# Shaping a nanobody against an ArsR family regulator

A surface that mixes charged side chains with exposed leucines poses a chemical problem: a binder must cover the hydrophobic parts without burying charges that have no partner. This site, on an ArsR family transcriptional regulator from Candidatus Woesearchaeota, presented that mixture across helices and a loop. All structures and binding effects described here were computed and would need experiments to confirm them.

Target sequence, possibly a single domain: MPFMTNTLIEETVKIAKMLGDSNRLKIIELLSKTSLCVHAIVRNLNISQPAVSKHLKLLVDAGILNSEKKGMHVHYTFVKDTFEKHRINLEKIIKK

Starting nanobody: EVQLVESGGGLVQPGGSLRLSCAASGSIDDIHSVAWYRQAPGKGRELVAGIVLEWSINYADSVKGRFTISRDNAKNTLYLQMNSLRPEDTAVYYCAFGKNPDPFDGEFDYWGQGTLVTVSS

Co-folded model of the target and the binder:
Amino acid sequence: MPFMTNTLIEETVKIAKMLGDSNRLKIIELLSKTSLCVHAIVRNLNISQPAVSKHLKLLVDAGILNSEKKGMHVHYTFVKDTFEKHRINLEKIIKK
Amino acid sequence: EVQLVESGGGLVQPGGSLRLSCAASGSIDDIHSVAWYRQAPGKGRELVAGIVLEWSINYADSVKGRFTISRDNAKNTLYLQMNSLRPEDTAVYYCAFGKNPDPFDGEFDYWGQGTLVTVSS
């Protein structure tokens, strides 16, 4: 890969845009404490369930969350290792 | 281990006000939800108001605009200000503290013993 610095910047920009939404940050905060189904997340956010589902899909696609079917419901879980990777990448950009 | 002690209940006339307090002792570092529940005679326990983390505040429809939940983190105390009280608000009120940030499931880790509120004309 001849452009490792560009890949780092591009990946960091993608995650920064993901985190630049107050509802997505609230979803991350809720799920950092415990796994929840979509209905529990909706009750806390005062936005529509379709809007929550779109945010959840974005976060799962980014690897920040996992989803798992537990019985009749889908539960979402925070992926700490993925978030730590992006924190470290941001530090690499600003480190002297 | 968290211990919860409610106070502030009593007898009040319709239209009156009460302020309930819930003093918490012990470590609350991993507490992410706090709530007031109530149970009227012959009825199940129902959520009155809850706070999840520092930003999600929820009220039962029957108390919106009349009750205010608040928290003093320095005193580890949860409050319920109850205004414009009605006879149907008569119940035993319980505070609850939980690690799970979903107060609507009613699965709280710690419960107080309750304080009686009677609204009678």

Numbering runs sequentially along each chain, without an antibody scheme. Initially, the binder's CDR1 touched the target's Lys33, CDR2 lay against its Lys26, Glu29, Leu30, Lys33 and Asn44, and CDR3 reached its Lys33, Thr34 and Arg43. Every mutation was in the binder, and each variant was compared with the baseline, the best design up to that point.

## V52I/P101N

V52I/P101N was strongly disfavored by the calculation. The binder's Val52 (CDR2) had rested on the target's Asn44, and Pro101 (CDR3) on the target's Lys33 and Thr34. Extra bulk at one position or a polar amide at the other may have spoiled the fit, but no reliable complex emerged to tell.

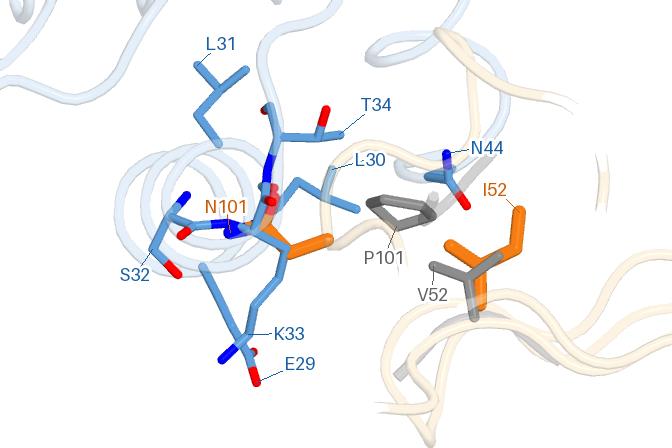
P101N/V52I laid onto the earlier pose near Lys33, Thr34 and Asn44, with old side chains gray, new ones orange and target residues blue. The close-ups each come from a single predicted structure, whose polar contacts are dashed; a bond that most other predictions lack is treated as absent in the text.

## H32Y/P101V/F104W

Predicted affinity was higher with H32Y/P101V/F104W, which became the baseline. In the binder, Tyr32 kept the histidine's contact with target Lys33, and Trp104 kept the phenylalanine's contact with target Arg43. Val101 traded the target's Thr34 for Leu30 and Leu36 while still touching Lys33. Valine suits leucine neighbors, and a broad indole suits arginine, although no single mutation could be credited.

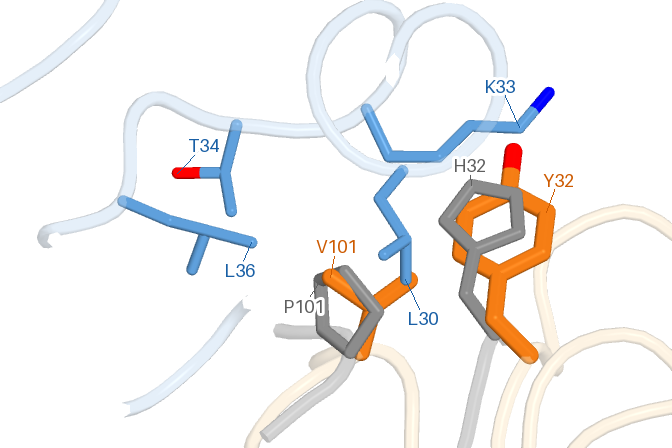
P101V and H32Y beside the target's Leu30, Lys33, Thr34 and Leu36.

## Y32H/S56A/D102P

Y32H/S56A/D102P was predicted to be very harmful, and its placement was uncertain. The binder's Ser56 had hydrogen-bonded to target Asn44, including its backbone, and Asp102 had formed a salt bridge with target Arg43. Alanine and proline lack the necessary polar groups, which probably mattered more than restoring the original histidine beside target Lys33.

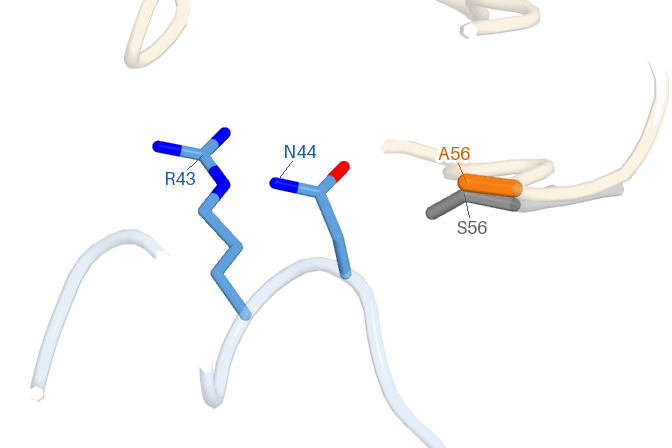
S56A with the target's Arg43 and Asn44.

## N58R/D105I

With N58R/D105I, the modelled interaction was essentially unchanged, and the baseline stayed. The binder's Asn58 had only grazed target Arg43, whereas Arg58 hydrogen-bonded to its backbone. Ile105 replaced an aspartate's salt bridge to that arginine with packing, and Val101 gained a backbone hydrogen bond to target Asn44. Gains and losses may have cancelled.

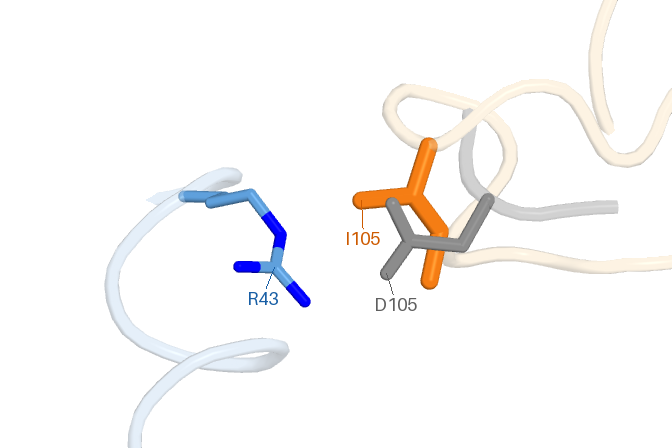
D105I next to the target's Arg43.

## W55D/W104Q

The calculation weighed heavily against W55D/W104Q, finding no dependable binding arrangement. The binder's Trp55 had covered the target's Lys26, Leu30 and Asn44 and hydrogen-bonded to Glu29, while Trp104 had lain on target Arg43. Both broad rings were lost, and the new aspartate may have been repelled by that glutamate.

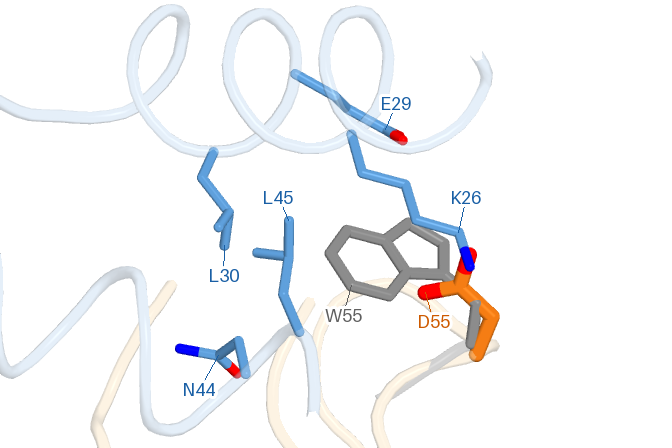
W55D laid onto the earlier pose, near the target's Lys26, Glu29, Leu30 and Asn44.

## S56N/D102E

S56N/D102E gave much lower predicted affinity. Although these mutations preserved polarity and charge, the model could no longer place the binder reliably. Both side chains grew, suggesting that the bonds from Ser56 to target Asn44, or from Asp102 to target Arg43, depended on a short reach.

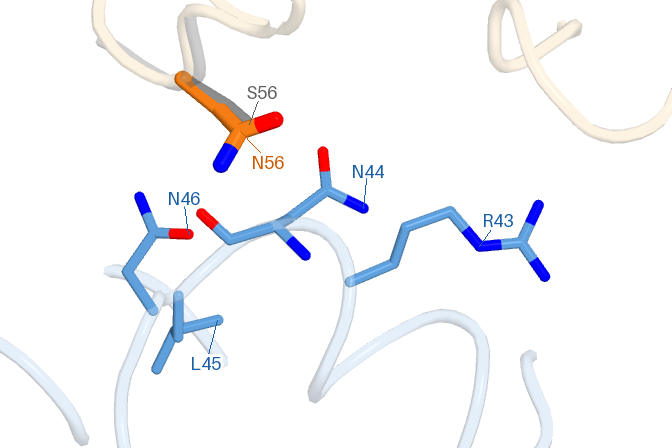
S56N overlaid on the earlier pose beside the target's Arg43 and Asn44.

## S56F/W104I/D105G

The modelled interaction became far weaker with S56F/W104I/D105G, and no clear pose remained. Phenylalanine removed the binder hydroxyl facing target Asn44, while isoleucine and glycine took away a ring and a charge from around target Arg43. Any of these losses could have contributed.

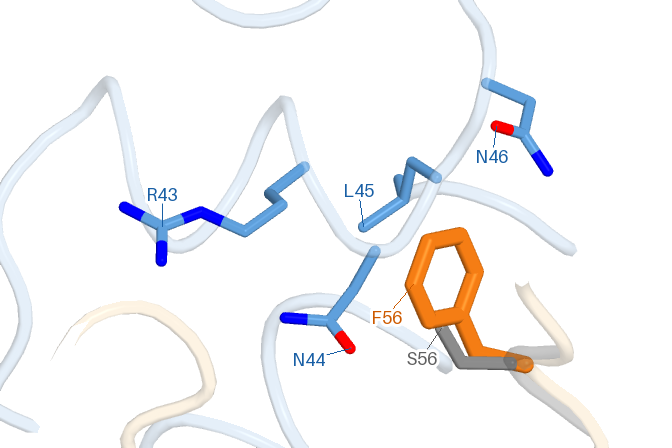
S56F on the earlier pose, with the target's Arg43, Asn44 and Leu45.

## Y32R/L53F

Y32R/L53F was strongly disfavored in the calculation. Arginine put a positive charge where the binder's Tyr32 had touched the target's positive Lys33. Phenylalanine enlarged Leu53, which had fitted against the target's Glu29, Leu30 and Lys33. Repulsion and crowding were both plausible, though no trustworthy structure showed either.

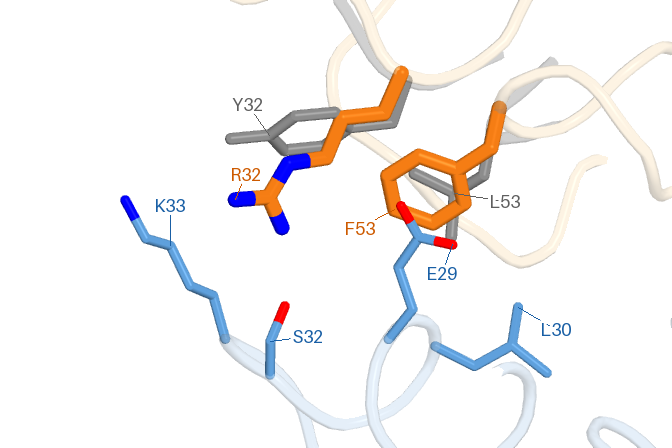
L53F and Y32R near the target's Glu29, Leu30 and Lys33.

## Y32F/W55Q/D105H

Predicted affinity fell sharply with Y32F/W55Q/D105H, leaving the pose unresolved. The binder lost a hydroxyl near target Lys33, its indole over target Lys26 and Leu30, and one carboxylate paired with target Arg43. Glutamine can donate hydrogen bonds, but probably could not replace tryptophan's broad surface.

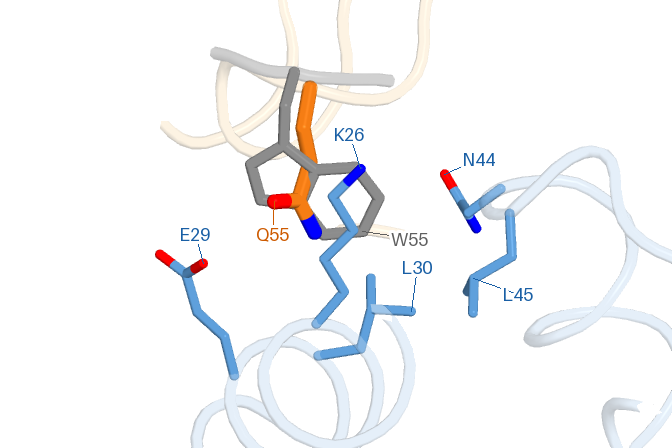
W55Q superposed on the earlier pose by the target's Lys26, Glu29 and Leu30.

## Y32D/V101W/D102F

For Y32D/V101W/D102F, the prediction was severe harm, with no settled complex. Binder Asp32 offered target Lys33 an opposite charge but gave up the ring that had packed there. Tryptophan may have overfilled Val101's space by the target's Leu30 and Leu36, and Phe102 could not form a salt bridge with target Arg43.

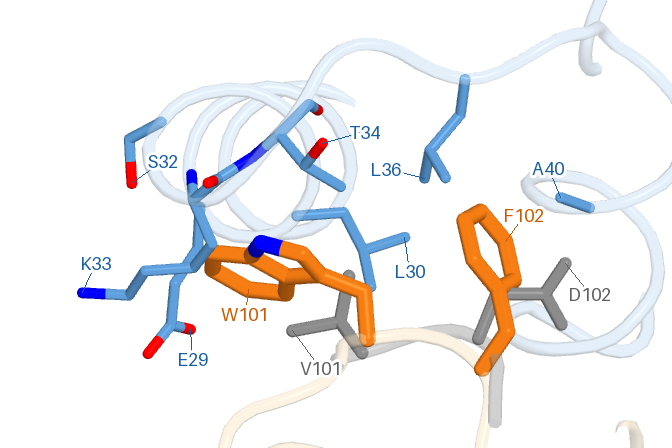
V101W and D102F laid onto the earlier pose around the target's Leu30, Lys33, Leu36 and Ala40.

## V52N/N58E

V52N/N58E greatly weakened the modelled interaction, and the binder's position became uncertain. Its Val52 had merely brushed the target's Leu30 and Asn44, and its Asn58 had hardly reached target Arg43. Such slight contacts did not explain so large a loss.

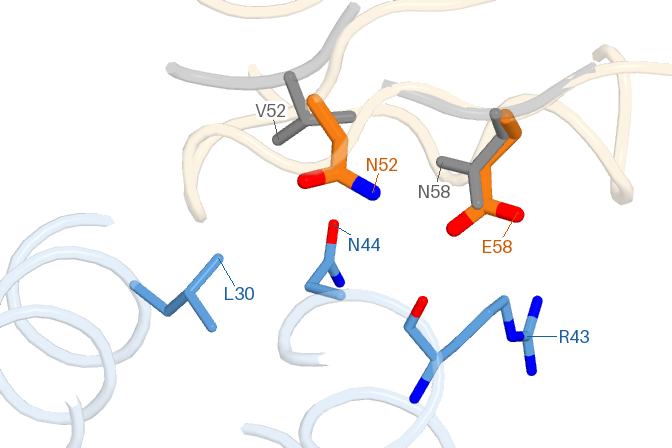
V52N and N58E overlaid on the earlier pose near the target's Leu30, Arg43 and Asn44.

## D105E/F108L

D105E/F108L was strongly favored by the calculation and became the baseline. The binder's Glu105 kept the salt bridge to target Arg43 and added packing on target Ala40. Neither residue at binder position 108 made steady target contact.

The pose also shifted. Binder Asp30 gained a salt bridge and a backbone hydrogen bond with target Lys33, and Tyr32 hydrogen-bonded to the backbone of target Leu30. Meanwhile, the binder's Leu53, Trp55 and Val101 released the target's Lys33, Asn44 and Leu30, respectively. Glutamate's longer reach may have permitted this seating, although F108L could have acted indirectly.

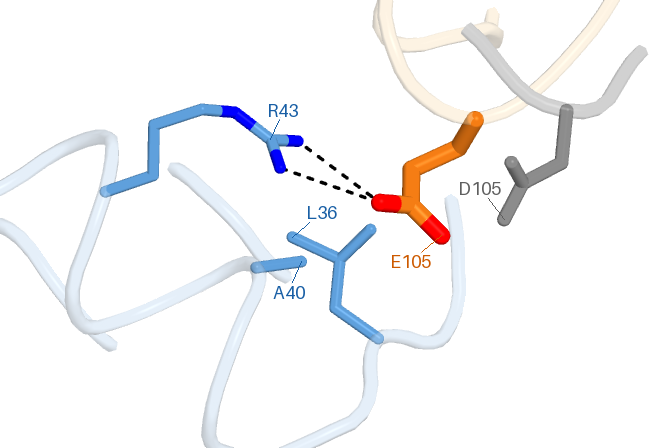
D105E with the target's Leu36, Ala40 and Arg43, the old binder laid onto the new pose.

## V34T/W104Y/E105D

Predicted affinity was far lower with V34T/W104Y/E105D. Binder position 34 remained without steady contact, and Tyr104 still packed on target Arg43. Asp105 kept the salt bridge but lost target Ala40. Some older CDR2 contacts returned, while the new bonds from binder Asp30 and Tyr32 vanished. This reversal supported a role for glutamate's length without isolating it.

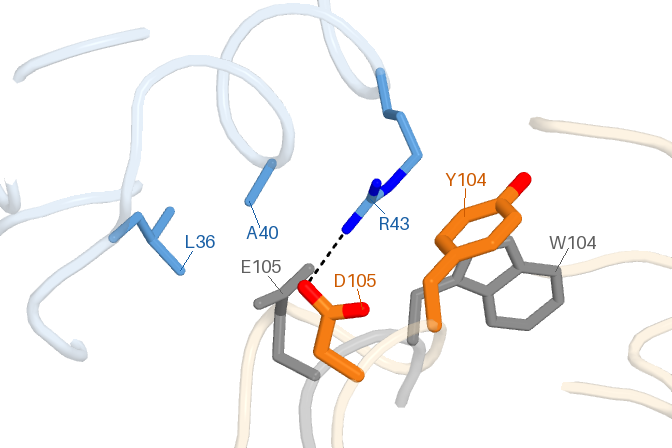
E105D and W104Y beside the target's Leu36, Ala40 and Arg43.

## D30F/L53R/W55L

D30F/L53R/W55L was predicted to do great harm and yielded no credible pose. Phenylalanine removed the binder's charge partner for target Lys33, arginine brought charge against target Leu30, and leucine could not reproduce Trp55's hydrogen bond to target Glu29.

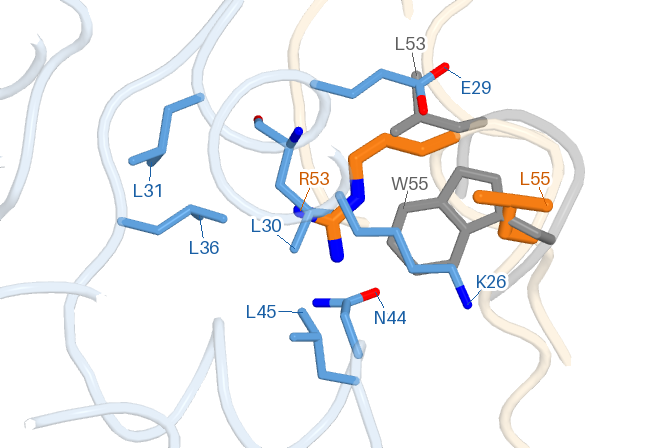
L53R and W55L on the earlier pose, near the target's Lys26, Glu29, Leu30 and Leu45.

## N100F/W104F

With N100F/W104F, the modelled interaction grew much weaker. The binder's Asn100 had packed on target Lys33 and made a backbone hydrogen bond with target Thr34, but Phe100 held no steady contact. Binder Asp30 also lost its salt bridge. Since Phe104 still touched target Arg43, disruption around the target loop seemed the likelier cause.

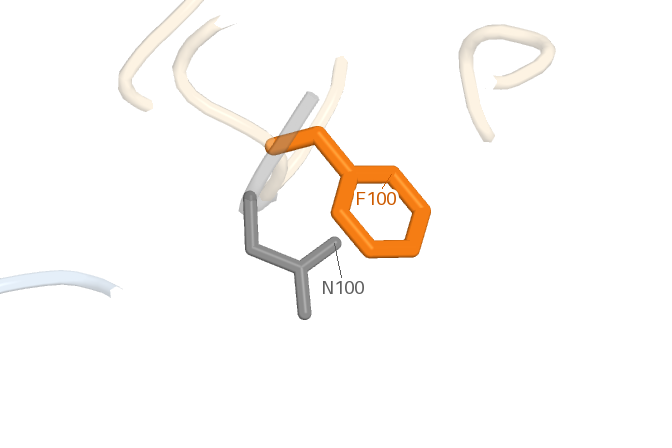
N100F, the old binder laid onto the new pose, with no target residue close enough to draw.

## L53F/S56T

The calculation strongly disfavored L53F/S56T and produced no convincing complex. The binder's Leu53 had packed on the target's Glu29 and Leu30, and Ser56 had bonded to target Asn44. Both replacements kept the general chemistry but added bulk, suggesting little spare room at one or both positions.

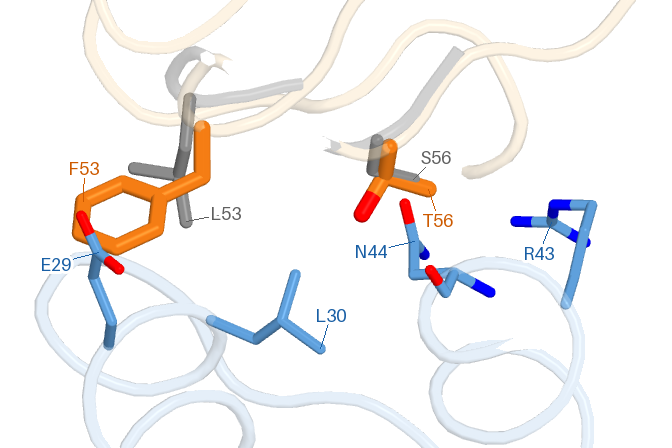
L53F and S56T superposed on the earlier pose by the target's Glu29, Leu30 and Asn44.

## D30E/N100R/D102E

D30E/N100R/D102E lowered predicted affinity substantially. The pose shifted, and the binder's Glu30 and Arg100 made none of their predecessors' contacts with the target loop. Glu102 packed on target Leu36 instead of bonding to Arg43 and Asn44, and binder Tyr32 lost target Leu30 and Thr34. Packing gained elsewhere apparently could not compensate for these losses.

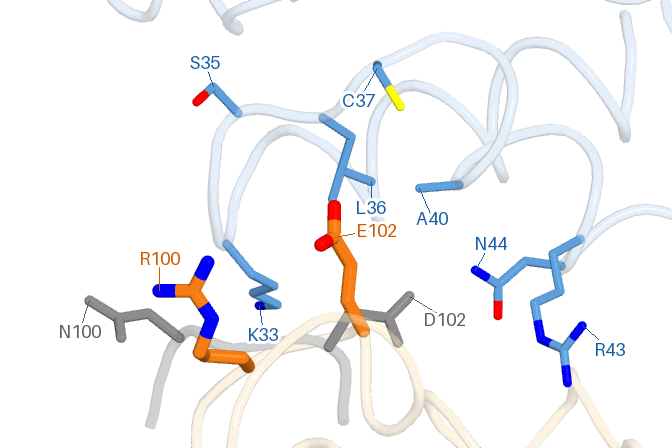
D102E and N100R near the target's Lys33, Leu36, Arg43 and Asn44.

## D30E/I31E/L53K

A large loss was predicted for D30E/I31E/L53K, with no reliable placement. Binder Glu30 lengthened the acid paired with target Lys33, and Glu31 added charge where isoleucine had scarcely touched that lysine. Lys53 might have paired with target Glu29, but replaced the hydrophobic partner of target Leu30. Opposite charges alone apparently did not suffice.

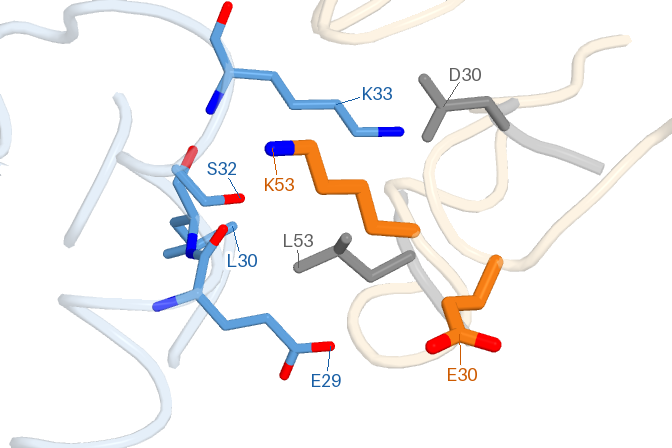
L53K and D30E laid onto the earlier pose by the target's Glu29, Leu30 and Lys33.

## I31W/V52T/D102W

The modelled interaction was far weaker for I31W/V52T/D102W, whose pose remained undefined. The binder's Ile31 and Val52 had touched the target only lightly, whereas Asp102 had bonded to target Arg43 and Asn44. Replacing that carboxylate with a bulky ring was a plausible cause, though not an isolated one.

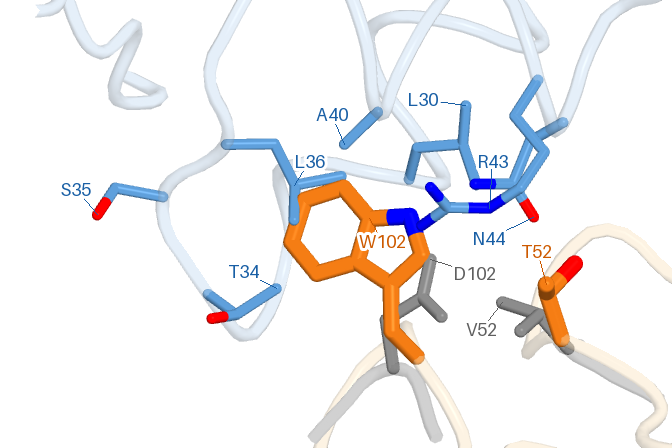
D102W and V52T overlaid on the earlier pose near the target's Leu30, Arg43 and Asn44.

## What this target wants from a binder

The best design carried H32Y/P101V/F104W/D105E/F108L. Its predicted affinity was far higher than at the start, although the modelled interface was only moderately certain.

Its sequence: EVQLVESGGGLVQPGGSLRLSCAASGSIDDIYSVAWYRQAPGKGRELVAGIVLEWSINYADSVKGRFTISRDNAKNTLYLQMNSLRPEDTAVYYCAFGKNVDPWEGELDYWGQGTLVTVSS

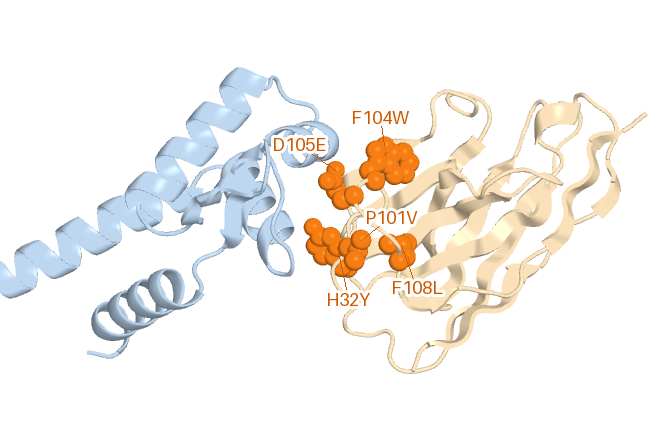
The whole final complex, target pale blue and binder pale orange, with side chains that differ from the start as orange spheres.

Around the target's Lys33 and Thr34, the predictions favored a short acid at binder position 30, a compact asparagine at 100, and tyrosine at 32, whose ring packed there while it hydrogen-bonded to the backbone of target Leu30. Along the target's Lys26, Glu29 and Leu30, they favored leucine at binder position 53 and a broad, hydrogen-bonding tryptophan at 55. Target Asn44 was best served by the small hydroxyl of binder Ser56. Target Arg43 drew the binder's Trp104 and two acids of different reach, Asp102 and Glu105.

The calculations argued against adding bulk at binder positions 53 and 56, shrinking Trp55, lengthening Asp30, or replacing Asn100 or Asp102. Because mutations always came in groups, these preferences remained inferences, but together they suggested that side-chain length and shape mattered here as well as charge.